Reading a nanobody interface with a DUF2249 domain protein

The starting design is a nanobody modelled against a bacterial DUF2249 domain-containing protein, lying across its helices and a neighbouring strand. All structures and outcomes here are computed predictions, and none comes from an experiment.

Target: MGVRADRPAALTSVTPRHLTLDVRGMEPPEPLERVLETIGDFRPGDTLRLVIDCEPRPLFRILAQNGYAWRVDPGTSSRFEITIGVRDDAGEPQR

Starting nanobody: EVQLVESGGGVVQPGGSLRLSCVASRIRYRLFPVAWYRQTPGNQRDWLATIPRVRAPKYADSVKGRFTVSRDNAKNTVYLQMNSLRPEDTALYYCRDEIFDYWGQGTLVTVSS

Predicted structure:
């Protein structure tokens, strides 16, 4: 029998997932494939923190085209950490 | 290596309907933007529609109102619903993954009496 401290809230909400993927050391195209595999099942509120040493410009174009948003930050142990999620207004025309 | 696989083609009378499906050969490969094309002999492939993963699809003017693209992300499948078919819609229909440029072998649609 599973024990969960916050069971009463499960009827009206789902806790967003906050995942981390470190792609340093992977050979192309594996970093892109792993990101897409991870975010492909995202719901609004889910996020991926991508740990990476280069700025992945092709990924940004794909994210924008497909209804995702991102923010690039300096990494704590990497050059970049990129937070990715479903755009809050997914389904609306993007500019 | 990933291949796309189209299905659902066949012979239908004018005014009829067909639904095509597009899947990836590798079960873990997630389809993101998928485009539908068609080709008649001796001609270039014509773009019909593109559906992004979490955004509304876009259509070529030639098929707006008759064709509808949809997807079921839980099944990792993209569909092309073709209504009010005409003899001019007879073609080999392809789906294309626009990220890695994967194509299927095509599924034949024939519209004739």
């Amino acid at each position: 029998m599973g024990v969960r401290a916050d069971r009463p809230a499960a009827l009206t909400s789902v806790t967003p997932r906050h995942l981390t993927l470190d792609v340093r050391g992977m050979e192309p195209p594996e970093p892109l494939e792993r990101v897409l595999e991870t975010i492909g099942d995202f719901r609004p509120g889910d996020t991926l923190r991508l740990v990476i040493d280069c700025e992945p410009r092709p990924l940004f174009r794909i994210l924008a085209q497909n209804g995702y948003a991102w923010r690039v930050d300096p990494g704590t142990s990497s050059r970049f950490e990129i937070t990715i999620g479903v755009r809050d207004d997914a389904g609306e025309p993007q500019r | 290596e990933v291949q796309l696989v189209e299905s659902g083609g066949g012979v239908v009378q004018p005014g009829g309907s067909l639904r095509l499906s597009c899947v990836a050969s590798r079960i873990r490969y997630r389809l993101f933007p998928v485009a539908w094309y068609r080709q008649t002999p001796g001609n270039q492939r014509d773009w019909l529609a593109t559906i992004p993963r979490v955004r509304a699809p876009k259509y070529a003017d030639s098929v707006k109102g008759r064709f509808t693209v949809s997807r079921d992300n839980a099944k990792n499948t993209v569909y092309l619903q073709m209504n009010s078919l005409r003899p001019e819609d007879t073609a080999l229909y392809y789906c294309r993954d626009e990220i890695f440029d994967y194509w299927g072998q095509g599924t034949l649609v024939t519209v004739s009496s």

Numbering runs sequentially along each chain, without an antibody scheme. In the nanobody's first binding loop, CDR1, Arg28 and Arg30 form salt bridges with target Glu37 and Asp41, while Phe32 lies against target Leu36, Ile39, Gly40, Asn66 and Tyr68. In CDR2, Pro52 through Arg55 gather around target Asn66. In CDR3, Ile99 and Phe100 cover target Leu32, Glu33, Leu36 and Ile62. Each candidate mutates the nanobody and is compared with the current lead, initially this design.

What does R26A do in CDR1?

Result: Predicted binding is stronger, and this becomes the current lead. Neither Arg26 nor Ala26 keeps steady contact with the target. Elsewhere, binder Arg55 gains a hydrogen bond to the target's Ala64 backbone, and binder Glu98 loses one to target Gln65. These shifts do not clearly explain the gain.

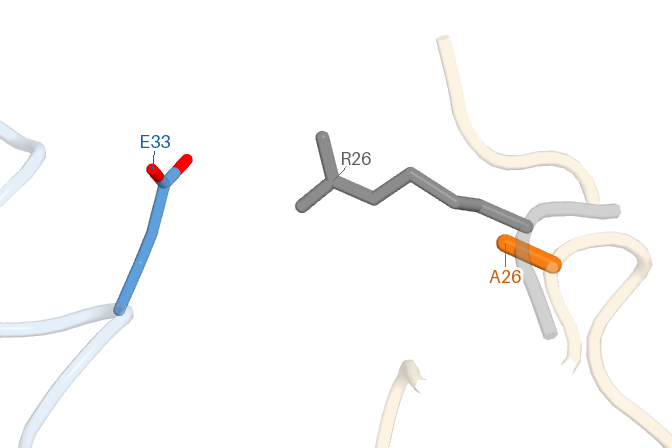
R26A near target Glu33, with the old side chain gray, the new one orange and target residues blue. In every panel, a dashed line is a polar contact in that particular model; the text goes by what most predictions agree on, which may be fewer bonds.

How does R55H fare in CDR2?

Result: It ranks lower and is dropped. Arg55 sits near the like charge of target Arg87, and histidine hydrogen-bonds to that residue instead. However, it gives up the bond to target Ala64 and the contact with Asn66, which may outweigh the relief.

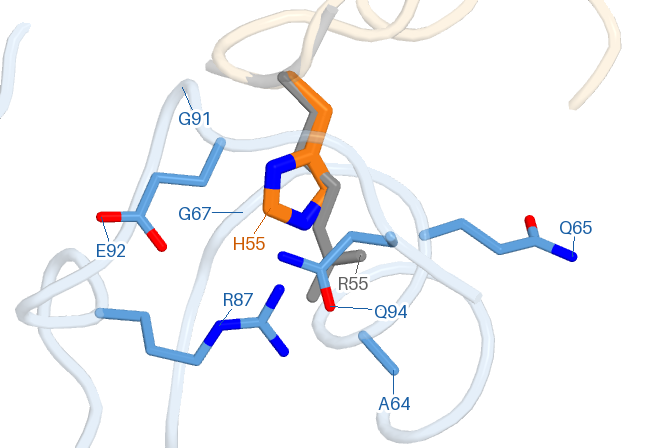
R55H beside target Ala64, Gly67, Arg87 and Gln94.

What happens with F32R+R53K+R55S?

Result: The candidate ranks far worse, with no reliable placement on the target. Arginine puts a charge where Phe32 covers a largely nonpolar patch, and lysine may not reproduce Arg53's hydrogen bond to the target's Gly40 backbone. Either could matter, but the mutations are not separated.

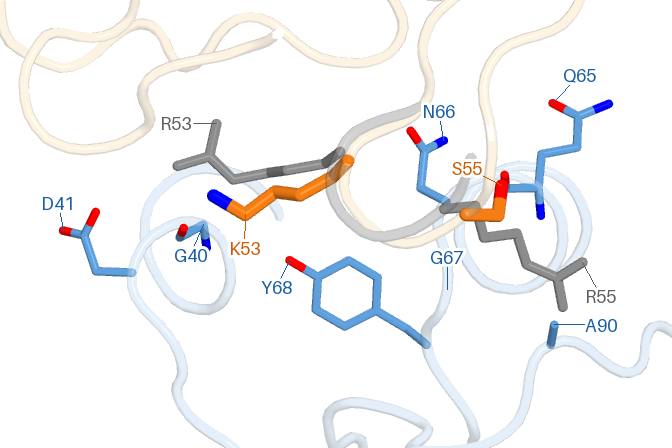
R53K and R55S, overlaid on the lead's pose, near target Gly40, Asn66 and Gly67.

What about R30T+P33F+R55S?

Result: This combination is predicted to bind better and becomes the current lead, retaining Ala26. Thr30 gives up the salt bridge with target Asp41 and only grazes Leu36 and Glu37. Phe33 lies against target Gln65 and Asn66, where proline reached only Asn66. Ser55 makes light contact and removes the positive charge near target Arg87. Broader packing and less repulsion could both help, though this comparison credits no single mutation.

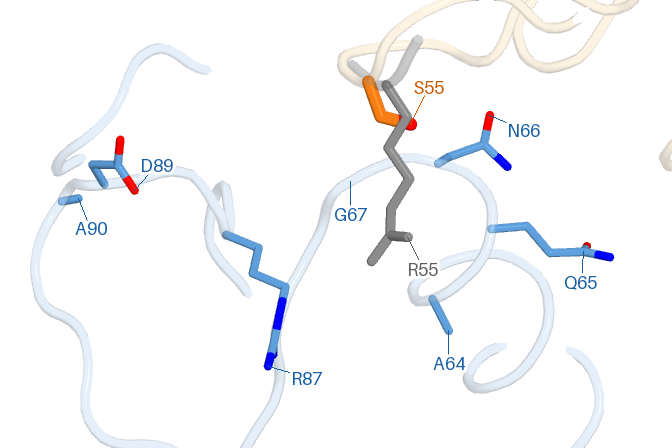
R55S near target Ala64, Asn66, Gly67 and Arg87.

How does T30R+S55R+I99V compare?

Result: Predicted binding is much weaker, so the lead stays. Arg30 recovers its salt bridge with target Asp41, but Arg55 again approaches target Arg87. The shorter Val99 only brushes target Leu36 and Ile62, and binder Phe33 loses its contacts. The salt bridge apparently cannot compensate for the rest.

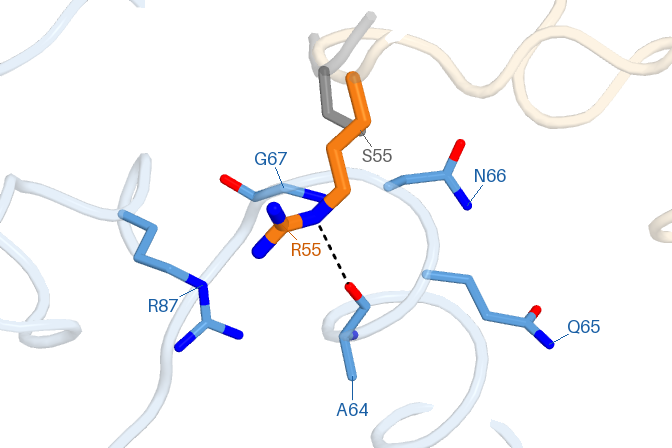
S55R beside target Asn66, Gly67 and Arg87.

What follows from F32I+P52A+S55I?

Result: It ranks far lower, and no dependable pose emerges. In the lead, Phe32 spans the target surface from Leu36 and Ile62 to Tyr68, and Pro52 rests on target Asn66. Isoleucine is nonpolar but lacks the broad ring, while alanine may loosen CDR2. The share due to Ile55 is unknown.

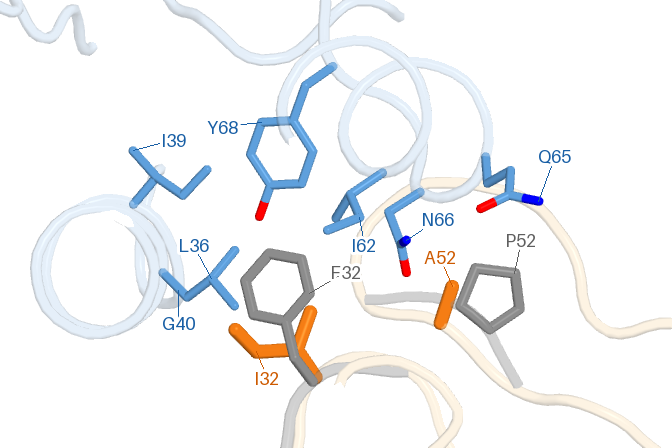
F32I and P52A, overlaid on the lead's pose, near target Leu36, Ile62, Asn66 and Tyr68.

What does T30R do alone?

Result: The design is predicted to bind much worse. Arg30 skims target Leu36, Glu37, Gly40 and Asp41 without forming a salt bridge. A long, flexible side chain may cost more to accommodate here than compact threonine, although the contacts hardly explain so large a drop.

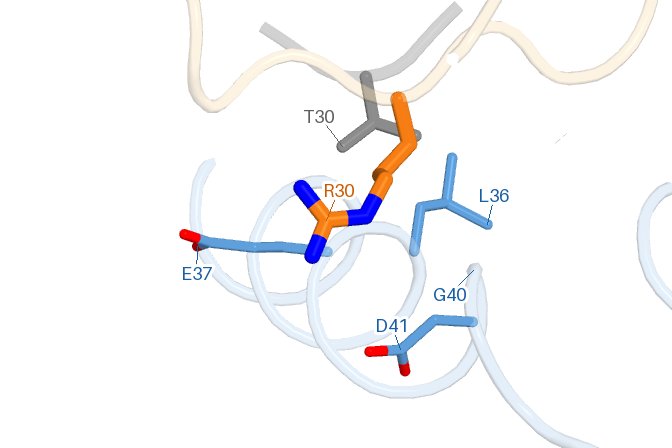
T30R near target Leu36, Glu37, Gly40 and Asp41.

And S55R alone?

Result: This ranks far worse. Arginine presses more closely on target Asn66 and Gly67 than serine does, but brings its charge back beside target Arg87. Repulsion is a plausible cause, and the isolated mutation supports keeping serine.

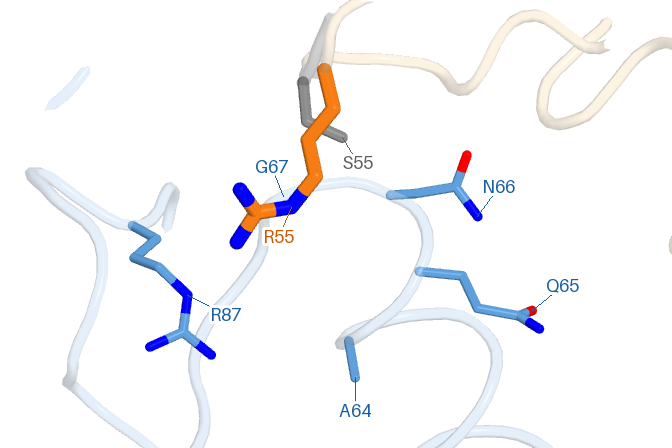
S55R near target Asn66, Gly67 and Arg87.

Where does R28H+T30F+S55D rank?

Result: It ranks much lower. His28, like Arg28 in the lead, hardly reaches target Glu37. Phe30 adds packing on target Glu37, Gly40 and Asp41, and Asp55 meets target Gln65 without pairing with Arg87. Meanwhile, binder Phe32, Pro52 and Arg53 lose contact with target Ile39, Asn66 and Gly40, respectively. New contacts at the edge may come at the centre's expense.

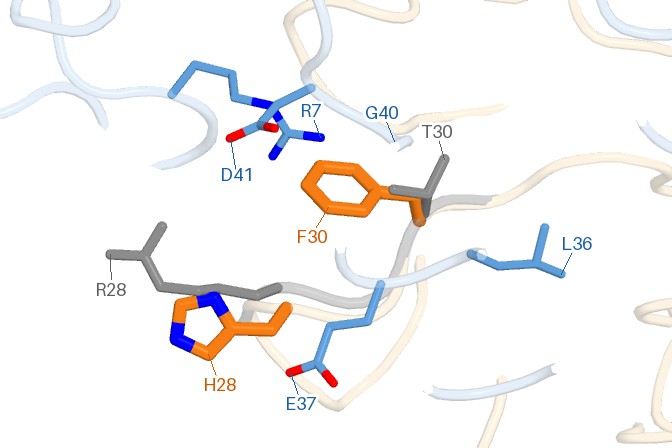
T30F and R28H near target Glu37, Gly40 and Asp41, with the old binder overlaid on the new pose.

What is the effect of F33Y+P52Q+V54L?

Result: Predicted binding is far weaker. Tyr33 touches target Gln65 and Asn66 more lightly than phenylalanine, while Gln52 still meets Asn66. Leu54 keeps contact with target Tyr68 and reaches Gly67 and Val86, but Val54's backbone hydrogen bond to target Asn66 is gone. The larger side chains may push CDR2 out of alignment.

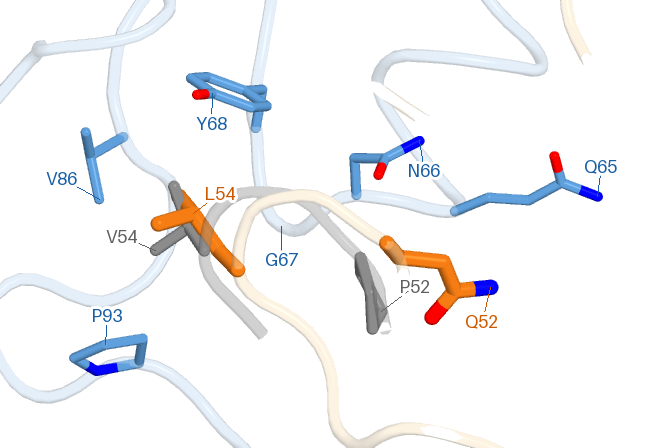
V54L and P52Q near target Asn66, Gly67, Tyr68 and Val86.

How does V54E fare?

Result: The mutation ranks far worse and leaves the binding pose uncertain. Val54 rests on target Tyr68 while its backbone bonds to target Asn66. A flexible, charged glutamate is probably a poor substitute for that compact nonpolar support.

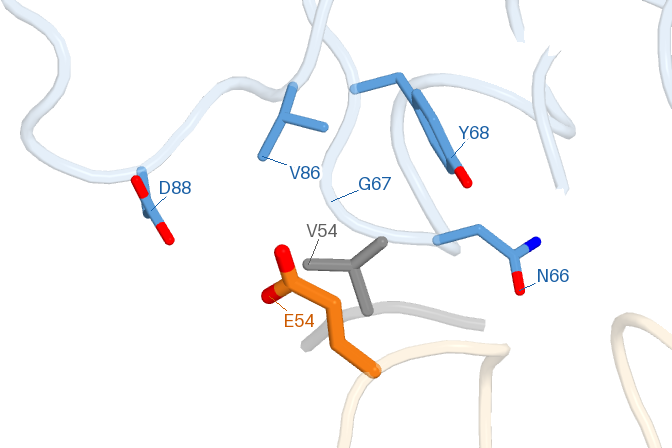
V54E, overlaid on the lead's pose, near target Asn66, Tyr68 and Val86.

What happens with F32S+R53Q+S55L?

Result: It is predicted to bind far worse, with no trustworthy pose. Serine cannot cover the surface that Phe32 does. Glutamine is shorter than Arg53, which bonds to the target's Gly40 backbone and lies along Asn66 and Tyr68. Both losses are plausible causes, though Leu55 may also contribute.

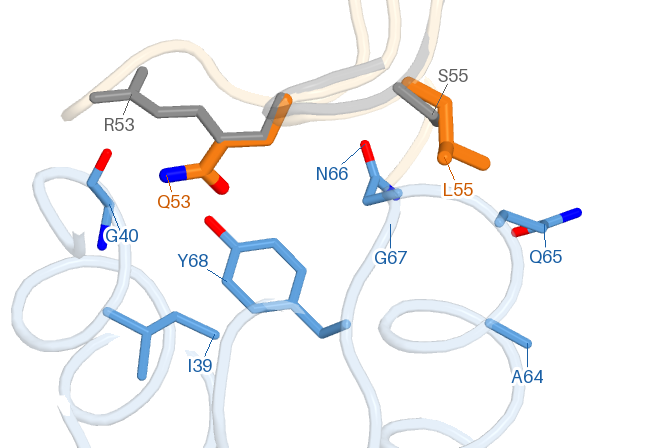
R53Q and S55L, overlaid on the lead's pose, near target Gly40, Asn66 and Tyr68.

How does T30S+F32I+F100M compare?

Result: The candidate ranks much worse and cannot be placed reliably. Position 30 has little contact to lose, but two rings disappear: Phe32 at the centre, and Phe100, which covers target Leu32, Glu33 and Leu36. Nonpolar character without the ring shape may be insufficient.

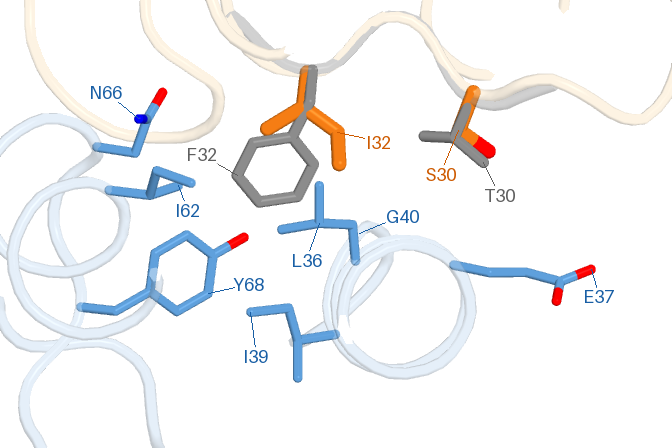
F32I and T30S, overlaid on the lead's pose, near target Leu36, Glu37, Ile39 and Tyr68.

What does V54A do?

Result: Predicted binding is much weaker, and no convincing pose is found. Alanine could in principle make the same backbone bond to target Asn66, but offers less surface to target Tyr68. Together with the glutamate and leucine variants, this suggests that valine's size and branched shape both matter.

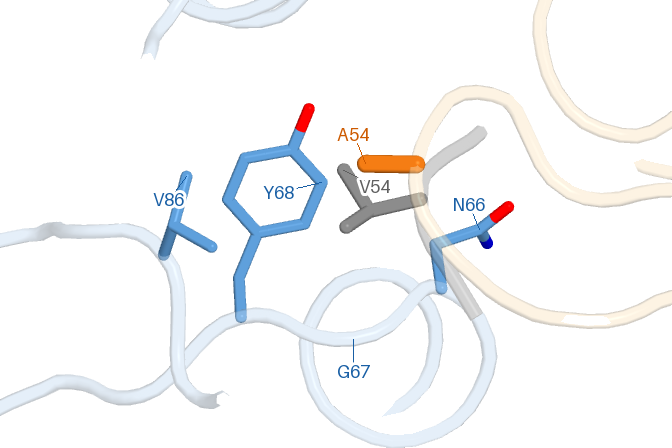
V54A, overlaid on the lead's pose, near target Asn66, Tyr68 and Val86.

Where does T30R+F33T+R53P rank?

Result: It ranks far lower. Arg30 rests against target Glu37, and Thr33 replaces ring packing with a hydrogen bond to target Asn66. Pro53 still touches target Gly40 and Tyr68 but loses both of Arg53's hydrogen bonds, and Val54's backbone bond also goes. Proline has no backbone NH and may distort the loop, though T30R is already costly alone.

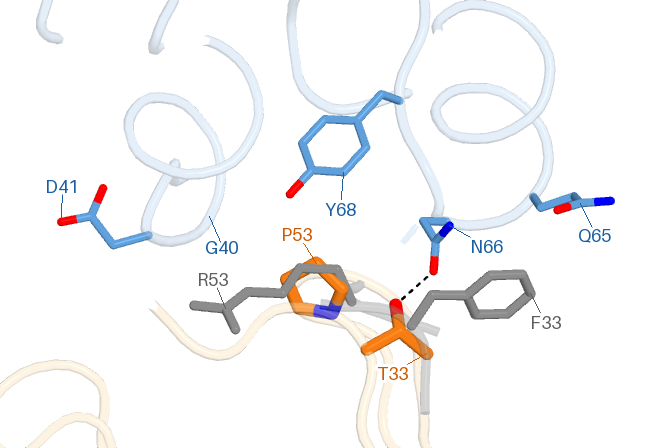
R53P and F33T near target Gly40, Gln65, Asn66 and Tyr68.

What about F32E+F33N+R53S?

Result: This is predicted to bind much worse, with its position on the target unresolved. Both CDR1 rings give way to polar side chains, one bringing a charge toward target Leu36, Ile39 and Ile62. Serine also lacks Arg53's reach. Much of the central packing is probably lost at once.

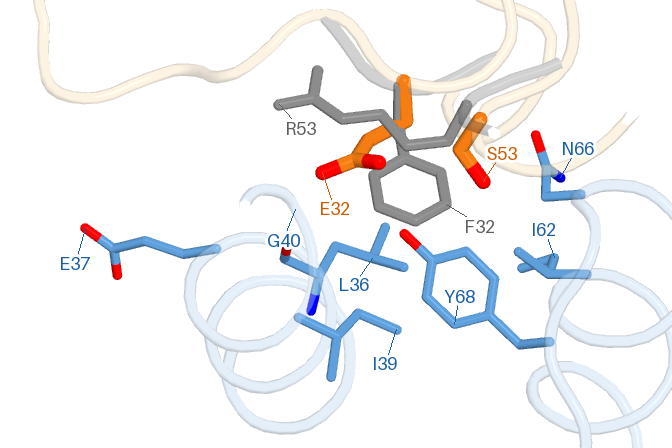
F32E and R53S, overlaid on the lead's pose, near target Leu36, Ile39, Gly40 and Asn66.

The best design overall carries R26A+R30T+P33F+R55S. It ranks far better than the start, and its interface is predicted with moderate confidence.

Final nanobody: EVQLVESGGGVVQPGGSLRLSCVASAIRYTLFFVAWYRQTPGNQRDWLATIPRVSAPKYADSVKGRFTVSRDNAKNTVYLQMNSLRPEDTALYYCRDEIFDYWGQGTLVTVSS

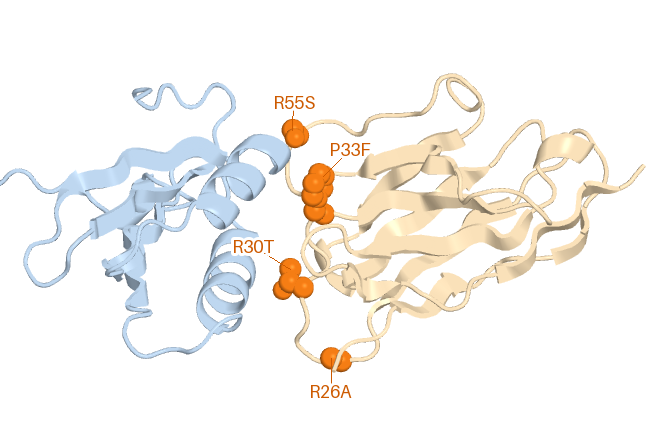
The whole final complex, with the target pale blue, the binder pale orange and side chains that differ from the start as orange spheres.

For this target, the predictions favor broad nonpolar packing on the helices and backbone hydrogen bonds around Asn66. Binder Phe32 covers the patch formed by target Leu36, Ile39, Ile62 and Tyr68. Every candidate replacing it loses a reliable pose, although all carry other mutations. Binder Phe33 adds a ring against target Gln65 and Asn66, while Ile99 and Phe100 extend the nonpolar cover toward target Leu32.

In CDR2, the favored arrangement keeps Pro52 against target Asn66, the long Arg53 reaching the target's Gly40 backbone, and Val54 on target Tyr68, with the backbones of both Arg53 and Val54 bonded to Asn66. Single mutations support valine at binder position 54 and the small, uncharged Ala26, Thr30 and Ser55 over arginine. The predictions argue against shrinking or charging position 54, placing a positive charge near target Arg87, and trading central packing for extra contacts at the edge.